Target, a DUF2283 domain-containing protein from Methanobrevibacter: MISKTFKAETDYDYDLDIYSITSCEDFDFKRSLEIEEGIILDFDINDIPISIEILDISERLNLNKKQVQSSNAHMKVKSSKDILEVCITFYVKIQEREISETIDSKIVNSYNIPEMEYITV

Starting nanobody binder, numbered sequentially along the chain: QVQLVESGGGLVQAGGSLRLSCAVSGRTDSILAYGWFRQAPGKEREFVAGIRLEGGITYVADSAKGRFTISRDNAKNSVYLQMDSLKPEDTALYYCAAFGNPRVSLARRRGEFDYWGQGTQVTVSS

Modelled complex:
Amino acid sequence: MISKTFKAETDYDYDLDIYSITSCEDFDFKRSLEIEEGIILDFDINDIPISIEILDISERLNLNKKQVQSSNAHMKVKSSKDILEVCITFYVKIQEREISETIDSKIVNSYNIPEMEYITV
Amino acid sequence: QVQLVESGGGLVQAGGSLRLSCAVSGRTDSILAYGWFRQAPGKEREFVAGIRLEGGITYVADSAKGRFTISRDNAKNSVYLQMDSLKPEDTALYYCAAFGNPRVSLARRRGEFDYWGQGTQVTVSS
């Protein structure tokens, strides 16, 4: 299993309730996959995941928008022969504690994406 | 390398409808999404609606939700904004925009899209 780590920026559009994680590296966009309704993963020409966009994020996490706005997130994409797995972990501060919430999605890897693991930092 | 030309603006009575069109030409193979923005006199440019090409997902700002619909005709290389139940507050110069860099979200920030049209005026009388 080859693993790659890259820096990414998070962005929360408060009005649209859309959360995104986008690679800070230079890339040439190739295509997108809607991996679940309202969750879109983008790939570059080398089939490296470069961004994810999540609609209705406050509803998905059962958080208010201010909690989402103050959160941080990391994405892990793991592709194997049969499965493309995407895991987004949100770190949310509630008073004096930090809790984590996870969105996890698995789809059939019918897209010939090479076996790799990508982790954002 | 991408040109966007808006049309369909005009003067309309409150409660009326207009359909804006955006003709797209040039190299579009790297375009992720299109959007409509507007700018009223003395105000900052604001996001109205967007469409993501993969999946056909649409986004509509709260001020336009339920009244405006964005759509795309792939065969005609055109993006449309159907505006219903128009209000005087909708009076603005409307711009079509495109971007091909996921680093630029569909947020309402001016100057972050790769390509912009010159705009079409919509005026809603009370």

All structures and binding outcomes described here were computed, not measured.

## Candidate 1

The binder received R52G and Y59F in CDR2 and R103F in CDR3. R52 had formed salt bridges with target D42 and E53, Y59 had hydrogen-bonded to target E53, and R103 had rested against target F27. As a result of these edits, predicted affinity fell. The complex could not be modelled reliably, perhaps because both CDR2 edits removed partners of the target's carboxylates.

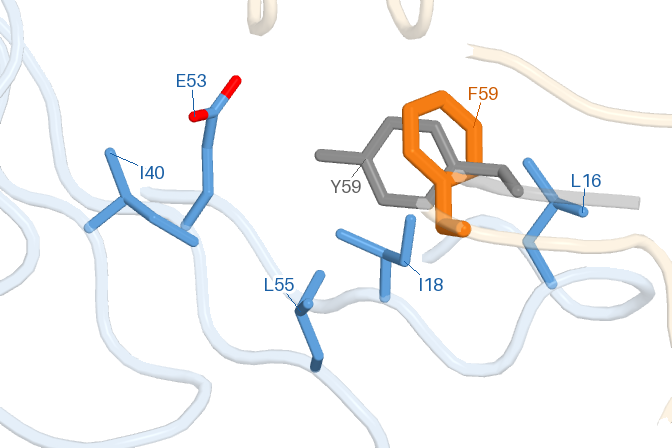
Y59F near target I18, E53 and L55, with the old side chain gray, the new one orange and target residues blue. The close-ups each come from a single predicted structure, whose polar contacts are dashed; a bond that most other predictions lack is treated as absent in the text.

## Candidate 2

R52H and R103K replaced the arginines facing target D42 and E53 and target F27, respectively. With these applied, predicted binding was reduced, and the binder's placement became uncertain. Histidine, shorter and mostly neutral, was probably a poor substitute beside the acids.

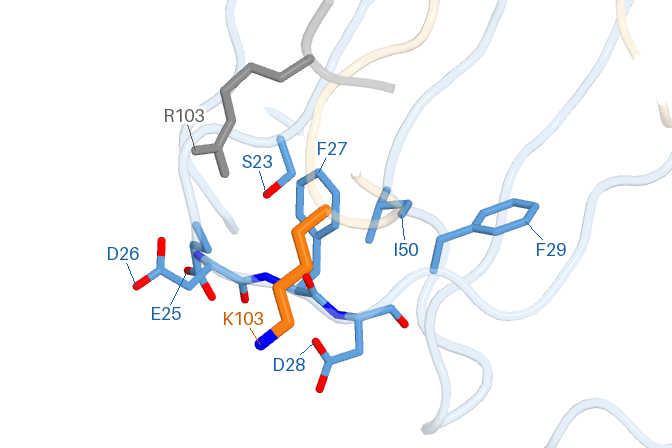
R103K overlaid on the parent's pose, near target F27 and F29.

## Candidate 3

I57T changed a CDR2 residue lying against target I40, and R103L changed the contact with target F27. Owing to these edits, the modelled complex strengthened greatly, and this became the parent sequence. The pose shifted: T57 stayed on target I40, while L103 settled against target T22, S51 and E53. Binder S105 and R108 reached target D13, and R108 also met target L16. The reseated CDR3 may explain the gain, though neither edit was tested alone.

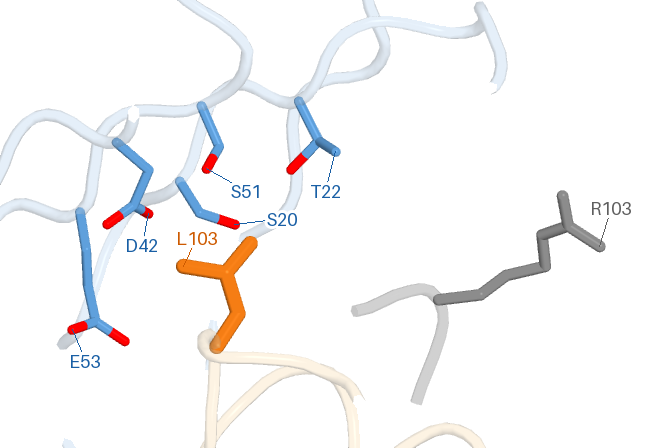
R103L near target T22, S51 and E53, with the old binder overlaid on the new pose.

## Candidate 4

L32I in CDR1 was combined with R52H and L103Y. The old residues had touched target F29, the D42/E53 pair and the T22/S51/E53 patch, respectively. This variant was predicted to bind much more weakly than the parent sequence. No dependable pose emerged; lost charge at 52 or added bulk at 103 could have been responsible.

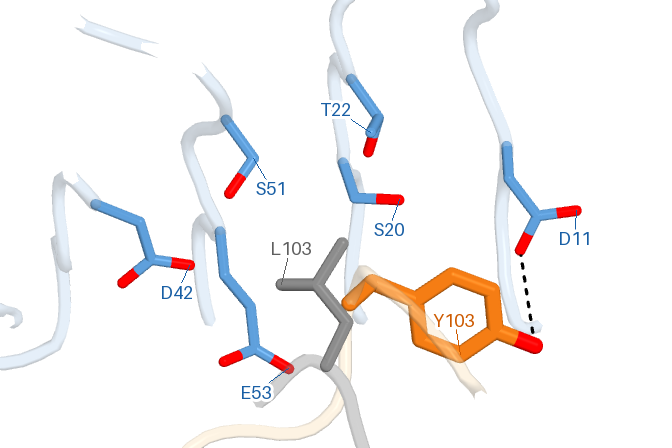
L103Y near target T22, S51 and E53.

## Candidate 5

R52K replaced an arginine that touched target S32 and I40 as well as the acids, and L103H replaced the leucine on target T22, S51 and E53. Relative to the parent sequence, the predicted interaction was far weaker. K52 kept the salt bridges but left target I40, and H103 hydrogen-bonded to target D42 and S51. The new polar bonds apparently did not make up for lost packing.

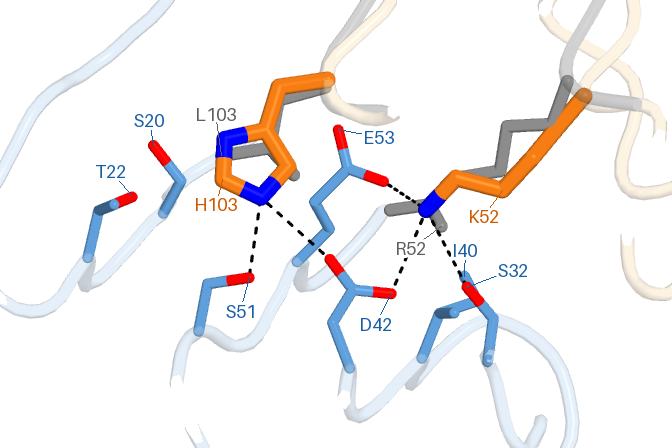
L103H and R52K near target I40, D42, S51 and E53.

## Candidate 6

E54D shortened a CDR2 residue lying against target R31 and S32, while F113S changed a CDR3 residue with no lasting target contact. Predicted affinity rose as a result, and both edits entered the parent sequence. D54 lay against target F29 and hydrogen-bonded to the backbone of target S32, while binder R109 gained a salt bridge to target D13. The shorter acid may have fitted this backbone better, although an indirect effect of S113 remained possible.

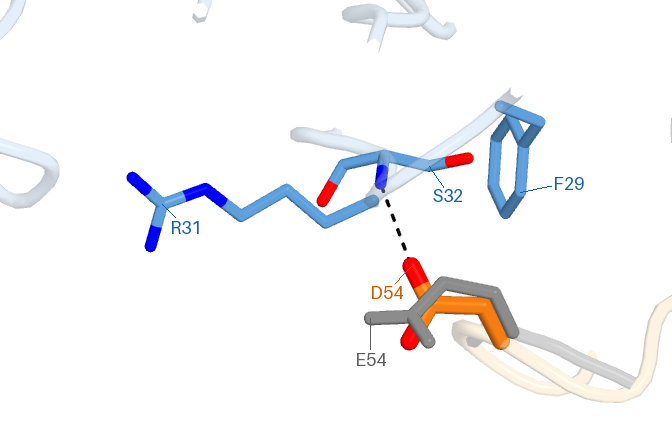
E54D near target F29, R31 and S32.

## Candidate 7

Y59D replaced the tyrosine on target I18 and E53, and R109D replaced a CDR3 arginine paired with target D11 and D13. With these applied, predicted binding was sharply reduced, and the pose was unresolved. Both edits put negative charge beside target acids, making repulsion a likely cause.

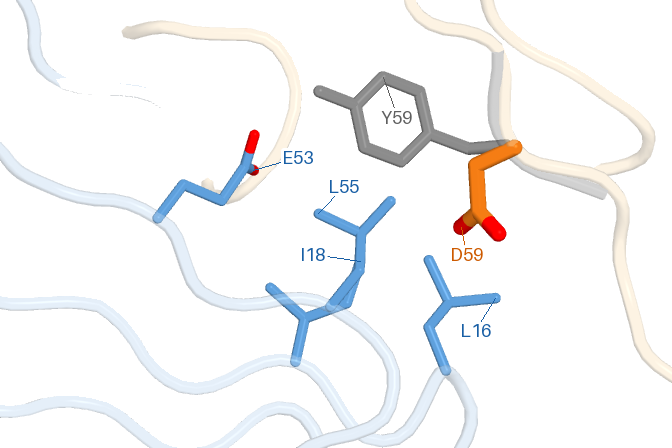
Y59D overlaid on the parent's pose, near target I18, E53 and L55.

## Candidate 8

R52M changed the partner of target D42 and E53, and L103E changed the leucine against target E53. Owing to the pair, the computed complex weakened greatly, with no trustworthy placement. Methionine cannot form salt bridges, and glutamate probably added repulsion at the same acidic patch.

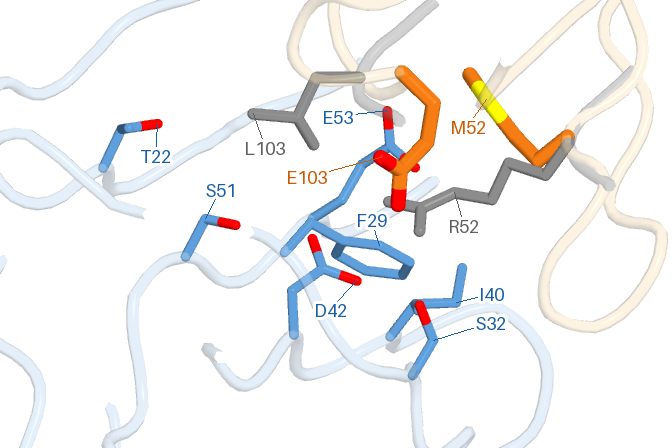
R52M and L103E overlaid on the parent's pose, near target D42 and E53.

## Candidate 9

L32V, L103N and L106T replaced leucines touching target F29, E53 and D11, respectively. The variant was predicted to be a much weaker binder. V32 stayed on target F29, and N103 and T106 hydrogen-bonded to target S20, but binder R108 left target L16. The small polar CDR3 residues may have covered the target's strands less well than leucine.

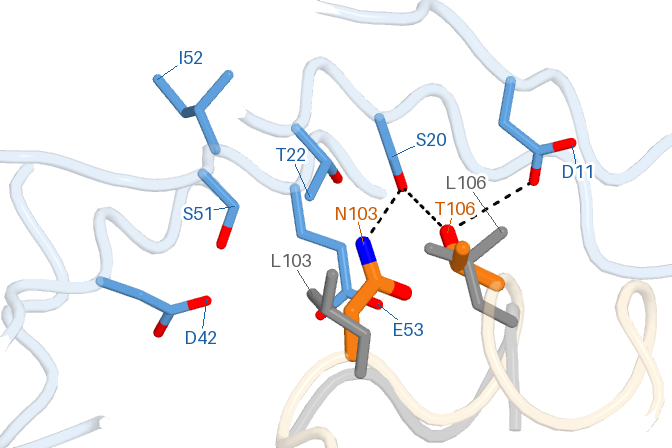
L103N and L106T near target D11, S20 and E53.

## Candidate 10

S105H and R108D altered two CDR3 partners of target D13, which had also touched target I18 and L16, respectively. Relative to the parent sequence, they made the predicted interaction far weaker. H105 hydrogen-bonded to target S20 and E53 instead, and D108 made no persistent contact. Reversing a charge beside target D13 was plausibly costly.

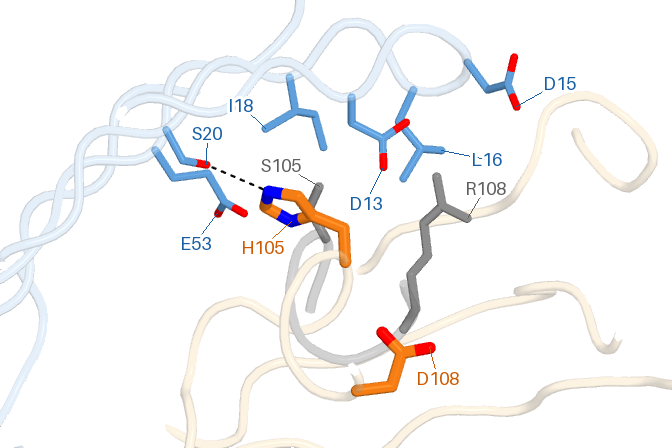
S105H and R108D near target D13, L16, S20 and E53.

## Candidate 11

V104I enlarged a CDR3 residue that only grazed target E53, and S105G removed the side chain on target D13 and I18. As a result, predicted affinity declined. I104 remained peripheral, and G105 merely brushed target D13 and E53. Losing the serine's contacts, or making the loop more flexible, could account for this.

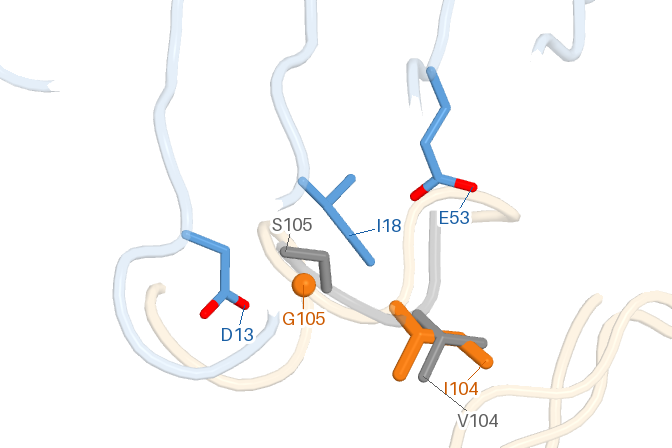
S105G and V104I near target D13, I18 and E53.

## Candidate 12

L32N and L106I replaced leucines on target F29 and D11, respectively, and D114A changed a CDR3 residue with no regular target contact. With these applied, predicted binding was enhanced, and all three joined the parent sequence. N32 remained on target F29, I106 lightly touched target D11, S20 and T22, and binder Y59 gained contact with target L55. These small changes did not clearly explain the result; removing a negative charge may have helped against an acidic target.

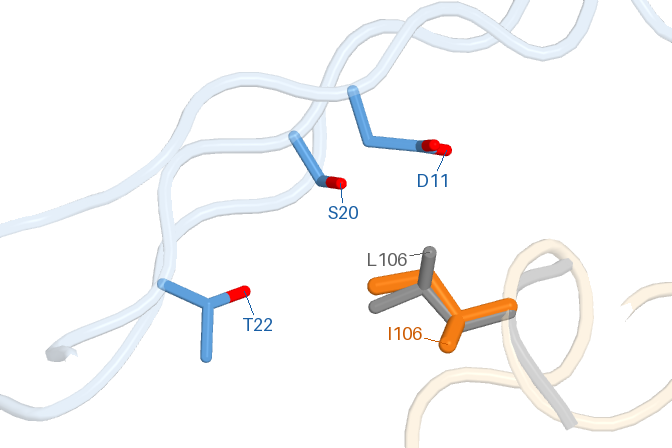
L106I near target D11, S20 and T22.

## Candidate 13

N32L restored leucine at the contact with target F29. It came with R52K, at target D42 and E53, and D54S, at the backbone of target S32. Owing to these edits, the modelled complex weakened. S54 kept the backbone bond and K52 the salt bridges, but K52 lost target S32 and I40, and binder T57 and Y59 left target I40 and L55. Charge alone seemed insufficient at position 52.

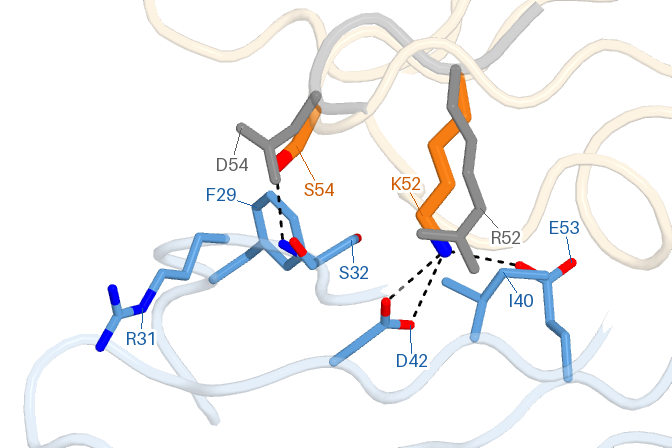
R52K and D54S near target S32, I40, D42 and E53.

## Candidate 14

N32I, D54H and S105R changed the residues on target F29, the target S32 backbone, and target D13 and I18, respectively. This variant was expected to bind far more weakly than the parent sequence. The pose moved: I32 kept target F29, H54 lay against target R31, and R105 only skimmed target T22 and F27. Binder R109 lost its salt bridge to target D11. The larger side chains may not have fitted the earlier pose.

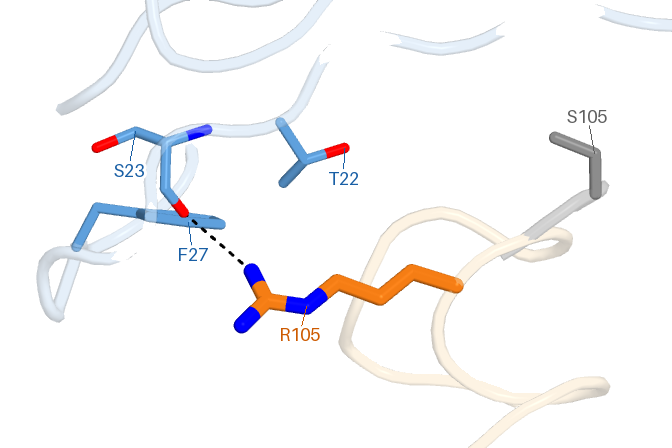
S105R near target T22 and F27, with the old binder overlaid on the new pose.

## Candidate 15

R52L replaced the arginine paired with target D42 and E53, and R110N replaced a CDR3 arginine paired with target E9 and D11. The edits made the predicted interaction much weaker and left the pose in doubt. Two separate acidic patches had lost a positive partner, which probably explained the drop.

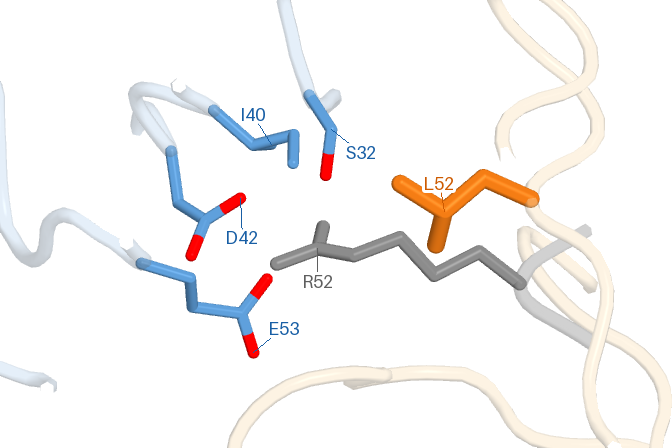
R52L near target S32, I40, D42 and E53.

## Candidate 16

S105R replaced the serine on target D13 and I18, and R110T replaced the partner of target E9 and D11. As a result, much predicted affinity was lost. R105 formed a salt bridge with target E53 and hydrogen bonds to target S20, T22 and S51, whereas T110 was disengaged. The new bonds apparently could not replace the contacts given up.

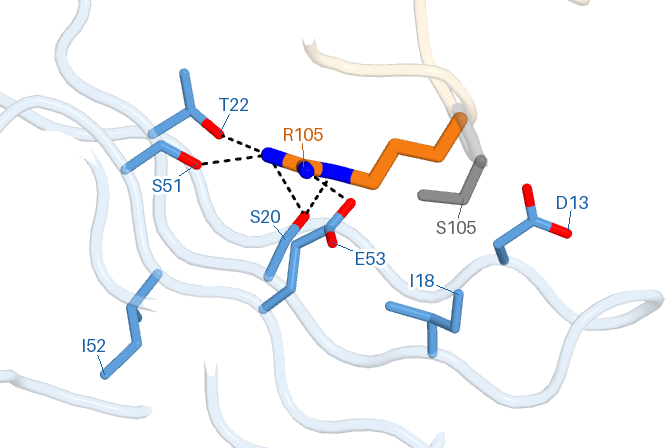
S105R near target S20, T22, S51 and E53.

## Candidate 17

I106F enlarged a residue in light contact with target D11, S20 and T22, and R108K changed the arginine on target D13 and L16. With these applied, predicted binding was greatly reduced. F106 rested on target T22. K108 kept its salt bridge but left target L16, and binder R109 lost its bridge to target D13. The ring's bulk or the lysine's narrower tip may have disturbed the loop's fit.

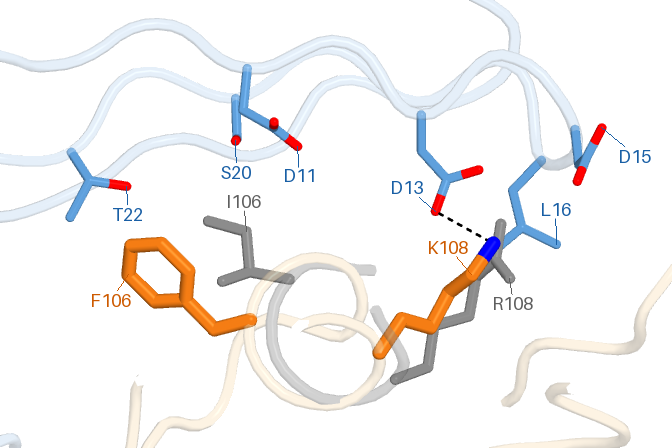
R108K and I106F near target D13, L16 and T22.

## Final design and target preferences

Candidate 12 was the best design overall, with a confidently modelled interface and much stronger predicted binding than the start. It carried L32N, E54D, I57T, R103L, L106I, F113S and D114A.

Final sequence: QVQLVESGGGLVQAGGSLRLSCAVSGRTDSINAYGWFRQAPGKEREFVAGIRLDGGTTYVADSAKGRFTISRDNAKNSVYLQMDSLKPEDTALYYCAAFGNPLVSIARRRGESAYWGQGTQVTVSS

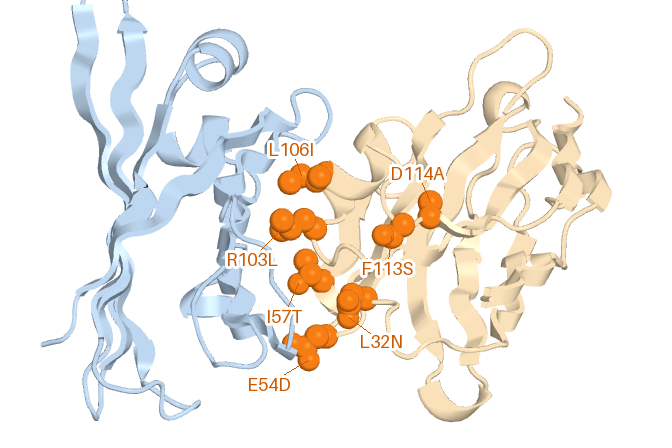
The final complex, with the target pale blue, the binder pale orange and side chains differing from the start as orange spheres.

Because edits always came in groups, preferences at single positions remained inferences. The predictions favored binder arginines facing the target's acids: R52 at D42 and E53, and R108, R109 and R110 along E9, D11 and D13. Lysine at 52 or 108 preserved salt bridges but lost neighboring packing.

Around these charges, the favored binder placed Y59 on target I18, E53 and L55, framework F47 on target L16, and T57 on target I40. Binder N32, D54 and P102 met target F29, with the short acid D54 also bonding to the backbone of target S32. In CDR3, the predictions favored leucine at 103, a small serine at 105 and an aliphatic residue at 106. They disfavored designs that replaced the interface arginines, put acids at 59, 103, 108 or 109, enlarged position 105, or traded packing for extra hydrogen bonds.